The target is Curlin from Maricaulis.

Target sequence: MTFSKMMLAGAALASIAFAAGEADAQSRSRVSVEQSGYGNMVEGRFDGWRNRARIAQRGDQNAAAARQDGYRNRLDIRQQGYDNWQDVLQAGLANRALTRQFGDNLTGSVYQSGNGNLVGVAQVGEGHTANTVQEGNGNILGVLQIGSGQHTTYHQIGDGNADIVVQFGWD

Starting binder sequence: EKEQYKFVLKNKKDAELFIEYLIEFEELAAEIEKEPDKPKRFKKIEKYFILLLKKVKEKKKFKKKIK

Predicted structure:
Amino acid sequence: MTFSKMMLAGAALASIAFAAGEADAQSRSRVSVEQSGYGNMVEGRFDGWRNRARIAQRGDQNAAAARQDGYRNRLDIRQQGYDNWQDVLQAGLANRALTRQFGDNLTGSVYQSGNGNLVGVAQVGEGHTANTVQEGNGNILGVLQIGSGQHTTYHQIGDGNADIVVQFGWD
Amino acid sequence: EKEQYKFVLKNKKDAELFIEYLIEFEELAAEIEKEPDKPKRFKKIEKYFILLLKKVKEKKKFKKKIK
């Protein structure tokens, strides 16, 4: 897979990888990528069955990397602005990730391992960093960063944890 | 100025509700993008967040009254 933006007409870059193994005629993963603007990039690897990914980029120089390994995982990445980076890795069953970046120089990283984990991350403004890790089952995490320069790393380990992190700051 | 708040909620449903409202943020983001003044943009975001917290707190308080 080449992470190249030299494609003419601003075509979306997406990739799908199939895991070797026993075939199920109804086991398809679906990927949707929408890109508007200049210099936006998407890299993806989608292994397993019935995973779904939606990635939308508006603005310039936004980059998203998505990987789904497993079954019925879902992700929805939306980036709007300039020079934003979002990485999402889901390994397991029925994990859901929803990420929203509105602004400039925003960095997000989501890692979900296990079953039925849900994370929502919203970054608004400039220069925020949010790194989230869920390991286990049925964990729920919400993160909201508003302003500039807010940084958080949050780990949920175990089952049934439900947490919300909210940061407001300007500089 | 920096104001930072971290909340740890015991209630799974309140966390799910917060995430549901967070996804609806796109309409507010479009309104915020129309405002060219950075301080005013962030004040609009803060007002939305306060409204979001009220919705979550009101549902939590209502559940306690039922018990």

All structures and binding outcomes here are computed predictions, with no affinity measurements behind them.

## Mutant 1

In the starting binder, E3 grazes target F168 and G169, L9 rests against target I164, and E26 forms a salt bridge with target R78. What does E3Y/L9F/E26F do?

Result: The modelled interaction gets weaker, and the starting design remains the incumbent. No reliable pose emerges, so the cause is uncertain, although phenylalanine cannot keep the salt bridge.

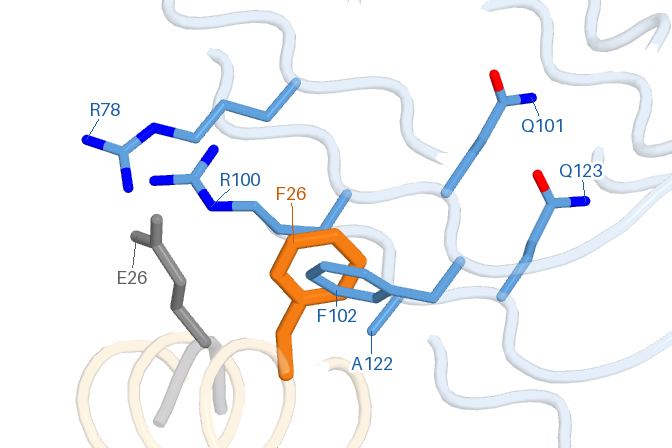
E26F laid onto the earlier pose near target R78, R100 and F102, with the old side chain gray, the new one orange and target residues blue. Only one of the repeated predictions is pictured each time, with dashes for its possible hydrogen bonds; the description keeps to bonds found in a majority of the models.

## Mutant 2

Binder I19 touches target L118, G120 and G142, while E26 pairs with target R78. How does I19L/E26N compare?

Result: The pair is predicted to be neutral and is not kept. L19 still touches L118 and G120, and N26 hydrogen-bonds to target R78 and R100, perhaps making up for the lost charge.

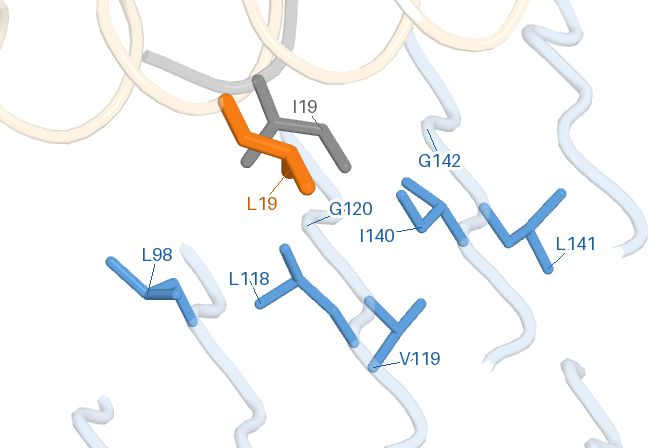
I19L beside target L118, G120 and G142.

## Mutant 3

Binder F7 contacts target V166, K12 lies against target I140 and A162, and I45 meets target I146. What follows from F7L/K12R/I45V?

Result: This mutant is predicted to bind better and becomes the incumbent. L7 makes a backbone hydrogen bond with V166, and V45 settles against target F102 and V124. R12 keeps the lysine's contacts and adds hydrogen bonds to the backbone of target G138 and G160, a job well suited to arginine's guanidinium group. Any of the edits could be responsible.

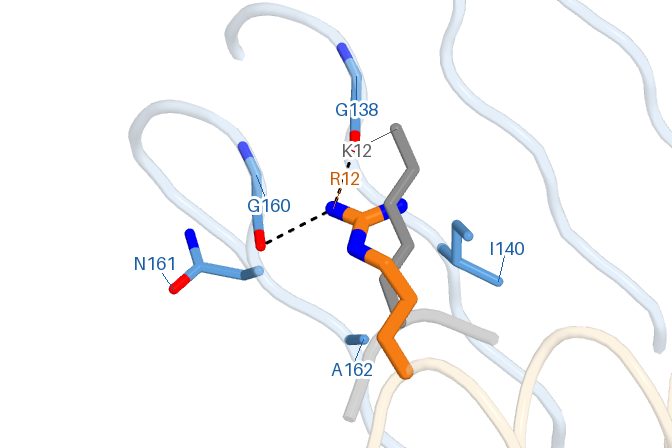
K12R beside target G138, I140, G160 and A162.

## Mutant 4

Binder Y5 meets target F168 through both backbone and side chain, R12 bonds to target G138 and G160, and I32 has no lasting partner. How does Y5L/R12H/I32L fare?

Result: The edits are predicted to be deleterious and are dropped. Without a trustworthy pose, one can only suspect that histidine lacks arginine's reach or that leucine covers F168 less well.

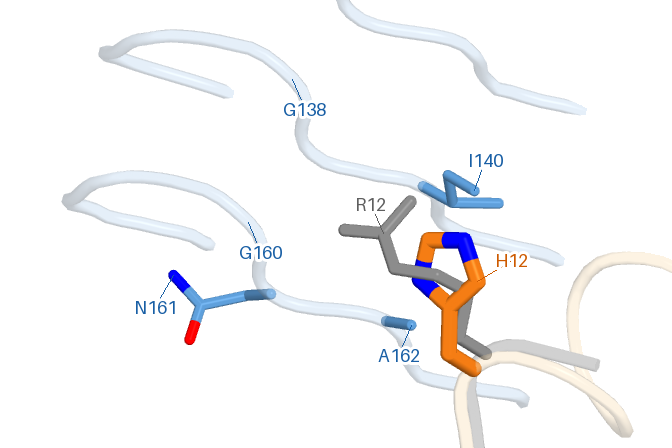
R12H near target G138, G160 and A162.

## Mutant 5

Binder P39, in the second helix, has no regular contact with the target, and loop residue V56 only brushes target I164. What about P39E/V56F?

Result: The modelled interaction gets much stronger, making this the new incumbent. F56 sits against I164, plausibly covering hydrophobic surface that valine could hardly reach. E39 stays out of contact, but replacing proline may steady the helix, so neither edit earns sole credit. Binder F18 also gains target A122, while R12 lets go of target G138.

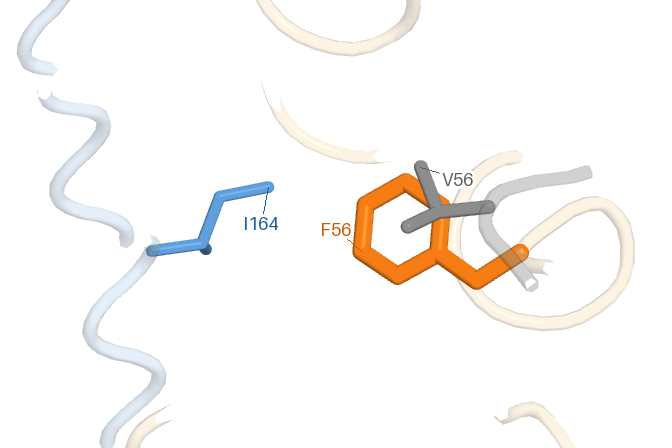
V56F beside target I164.

## Mutant 6

Binder E3 skims target F168 to W170, R12 engages target G160 and A162, and K38 forms a salt bridge with target D104. What is the effect of E3Y/R12L/K38L?

Result: Predicted binding is far worse, and the incumbent stands. In a shifted pose, Y3 and L12 make backbone bonds with W170 and A162 respectively, and L38 touches W170. These apparently cannot replace the lost polar side-chain links, which include the salt bridge from binder K10 to target D163.

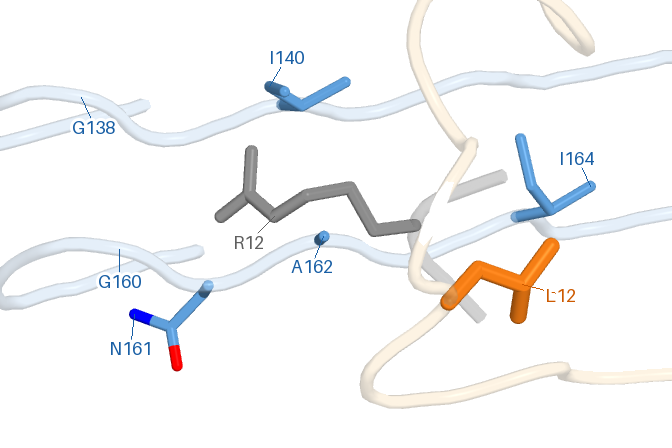
R12L near target G160, A162 and I164.

## Mutant 7

Binder K10 hydrogen-bonds to target Y154 and pairs with target D163, V45 touches target F102 and V124, and E46 rests on target I146. Does K10N/V45L/E46D help or hurt?

Result: It is predicted to be strongly deleterious and is discarded. N10 keeps only a hydrogen bond to D163, L45 loses V124, and D46 loses I146. The shorter side chains at 10 and 46 and the missing positive charge may all contribute.

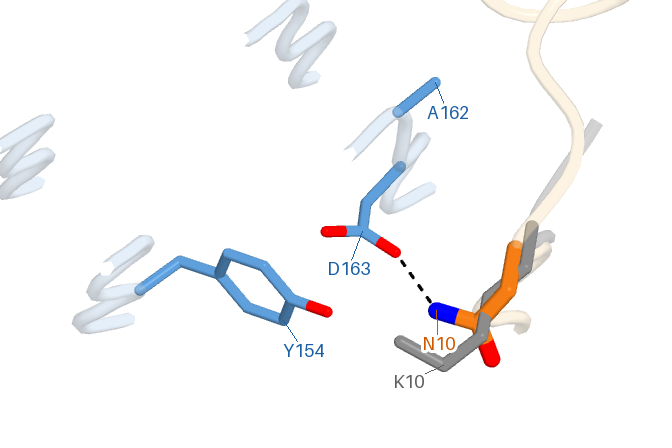
K10N beside target Y154 and D163.

## Mutant 8

Binder R12 engages target G160 and A162, I19 touches target L118, and F25 lies against target R78 and R100. What happens with R12S/I19R/F25E?

Result: The modelled interaction gets much weaker, so nothing is kept. No dependable pose is found. Placing a charge beside hydrophobic L118 may be costly, as may losing R12's reach or F25's ring.

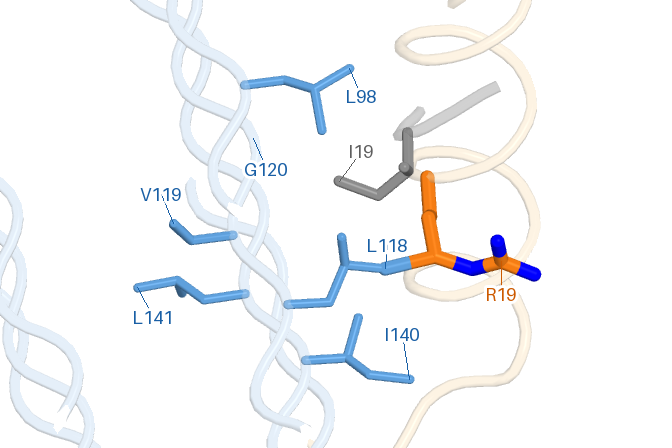
I19R near target L98, L118 and I140.

## Mutant 9

Binder E1 makes no persistent contact, and I23 touches target L98. How does E1R/I23F perform?

Result: This mutant is predicted to bind far worse and is set aside. R1 grazes target F168 to W170, and F23 spreads over L98 and target R100 and G120 to A122. However, the pose shifts, and binder Y5 and L7 lose their backbone bonds to target F168 and V166. The larger ring may gain contact at the expense of strand pairing.

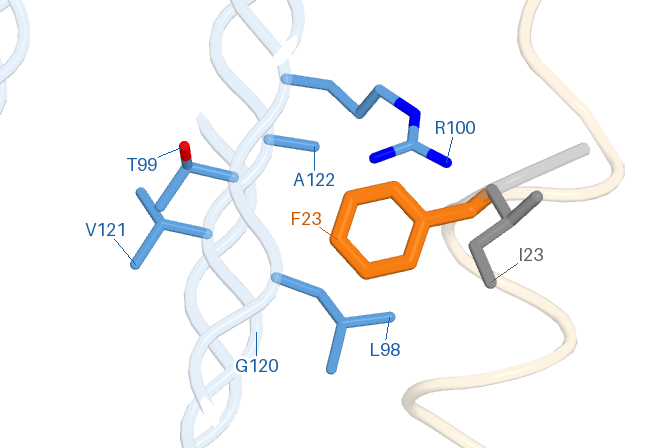
I23F near target L98, R100 and A122, with the old binder laid onto the new pose.

## Mutant 10

Binder Y5 and L9 make backbone bonds with target F168 and I164 respectively, and E33 forms a salt bridge with target R58. What does Y5F/L9F/E33R bring?

Result: A large predicted loss leaves the incumbent in place. F5 now bonds to target V166, suggesting that the strand slips out of register, and F9 touches I164 without the backbone bond. R33 has no partner, possibly because R58 repels it.

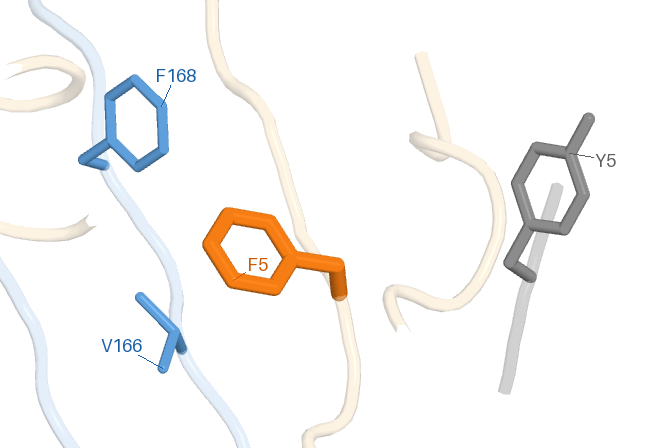
Y5F near target V166 and F168, with the old binder laid onto the new pose.

## Mutant 11

Binder E3 lightly touches target F168 to W170, and in the incumbent E26 pairs with target R54. Is E3Y/E26Y a gain or a loss?

Result: The pair is predicted to be highly deleterious and is dropped. The pose moves, with Y3 bonding to the F168 backbone and Y26 leaning on target R100. Since asparagine at 26 is tolerated in mutant 2, added bulk or the change at 3 may matter more than lost charge.

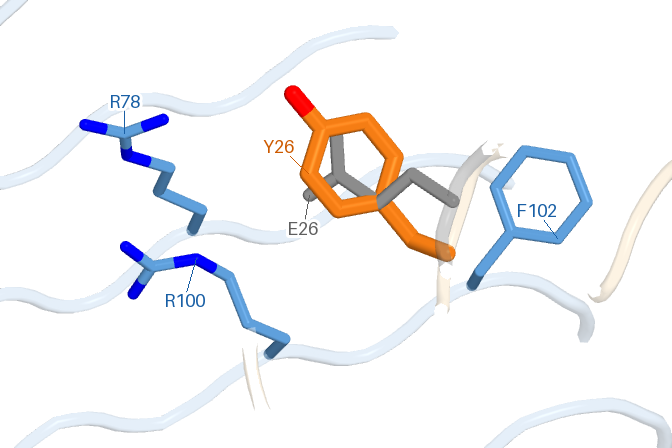
E26Y near target R78, R100 and F102, with the old binder laid onto the new pose.

## Mutant 12

Binder L9 has a backbone bond with target I164, while A30 has no consistent partner. Where does L9F/A30K lead?

Result: The modelled interaction gets far weaker, and the incumbent holds. The binder adopts a different pose in which K30 finds no partner and F9 touches I164 without the backbone bond. As in mutant 10, the ring may disturb strand pairing.

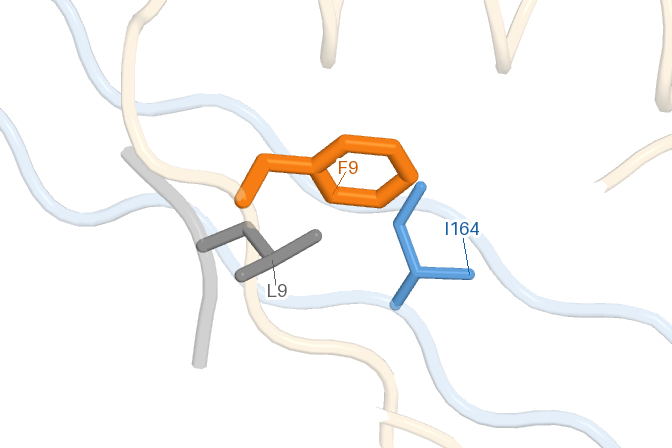
L9F near target I164, with the old binder laid onto the new pose.

## Mutant 13

Binder A15 sits against target I140 and I164, E33 pairs with target R58, and I66 touches target F168. How does A15Y/E33L/I66V compare?

Result: It is predicted to bind much worse and is not retained. The binder docks differently: Y15 adds target A162 and D163, L33 moves to target F102 and G103, and V66 loses contact. Tyrosine may be too large for alanine's space, though the lost salt bridge could also matter.

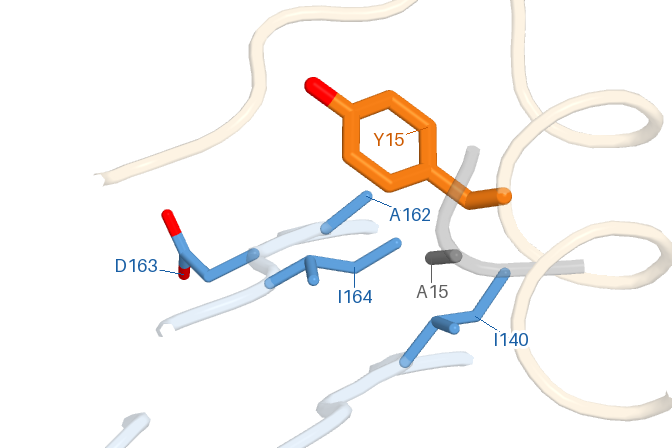
A15Y beside target I140, A162, D163 and I164.

## Mutant 14

Binder I19 touches target L118, and F42 covers target V124 and G125. What comes of I19V/F42T?

Result: Predicted binding weakens sharply, so both edits are dropped. V19 touches L118 and target G120, T42 meets target W170 instead of its old partners, and binder F18 loses G120 and target A122. The smaller side chains probably fill the interface less well.

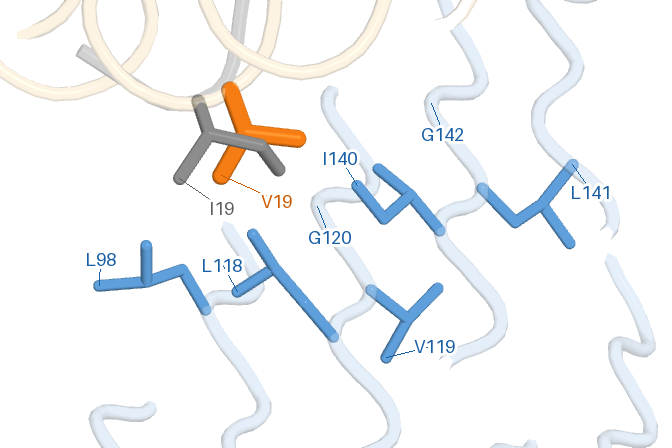
I19V beside target L118 and G120.

## Mutant 15

Binder R12 bonds to the backbone of target G160 and touches target A162, whereas A30 has no stable contact. What does R12L/A30K do?

Result: These edits are predicted to be strongly deleterious and are left behind. In a shifted pose, L12 bonds to the A162 backbone and touches target I164, and K30 reaches target F102. As in mutant 6, binder K10 loses its salt bridge with target D163, hinting that a long, basic residue at 12 helps hold this region in place.

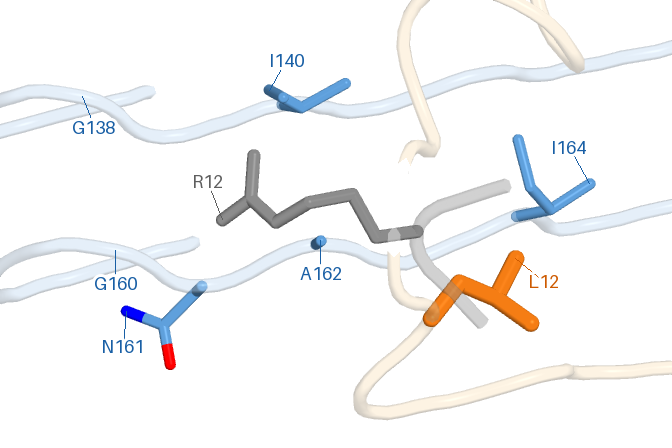
R12L near target G160, A162 and I164.

## Mutant 16

Binder L9 bonds to the backbone of target I164, I19 touches target L118, and K38 pairs with target D104. How does L9F/I19V/K38D fare?

Result: The modelled interaction is much weaker, and the incumbent stays. In a different pose, F9 touches I164 but again lacks the backbone bond, and V19 contacts L118 and I164. D38 has no partner, plausibly because D104 repels it.

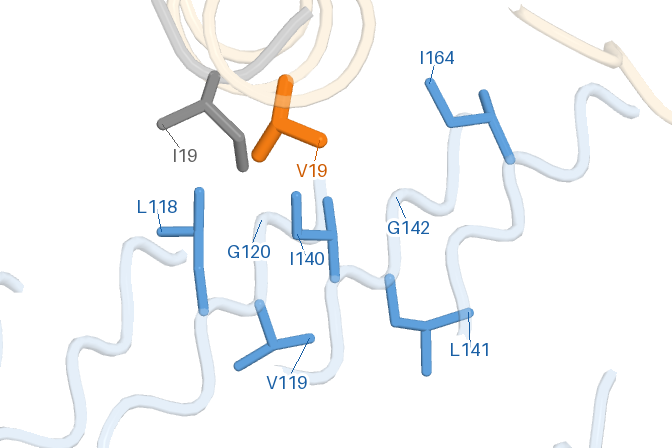
I19V near target L118 and I164.

## What this target wants

The best design is mutant 5, which carries F7L/K12R/P39E/I45V/V56F and is predicted to bind far better than the start, with a confidently modelled interface.

Final binder sequence: EKEQYKLVLKNRKDAELFIEYLIEFEELAAEIEKEPDKEKRFKKVEKYFILLLKKFKEKKKFKKKIK

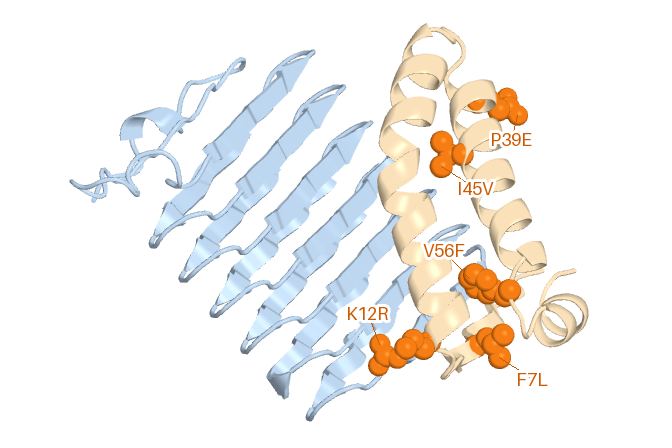
The final complex, with the target pale blue, the binder pale orange and side chains that differ from the start as orange spheres.

The predictions favor a binder strand paired with the target's, through backbone bonds from binder Y5, L7, L9 and N11 to target F168, V166, I164 and A162 respectively.

They also favor hydrophobic cover of the adjoining sheet. Binder F18, I19, L22 and I23 lie over target L98, L118, G120, A122 and L144, with small A15 against target I140. Binder F42, V45 and F49 surround target V124, while L53, F56 and F62 cover target I164, V166 and F168.

Around this core, the models prefer long, basic side chains at binder 10, 12 and 38, facing target D163, the G160 backbone and D104. Acidic binder E26 and E33 meet target R54 and R58, although asparagine appears tolerable at 26.

The predictions disfavor aromatic replacements at binder 3, 9, 15, 23 and 26, shrinking 12, 19 or 42, and reversing the charge at 33 or 38. Every mutant combines edits, so these preferences remain inferences.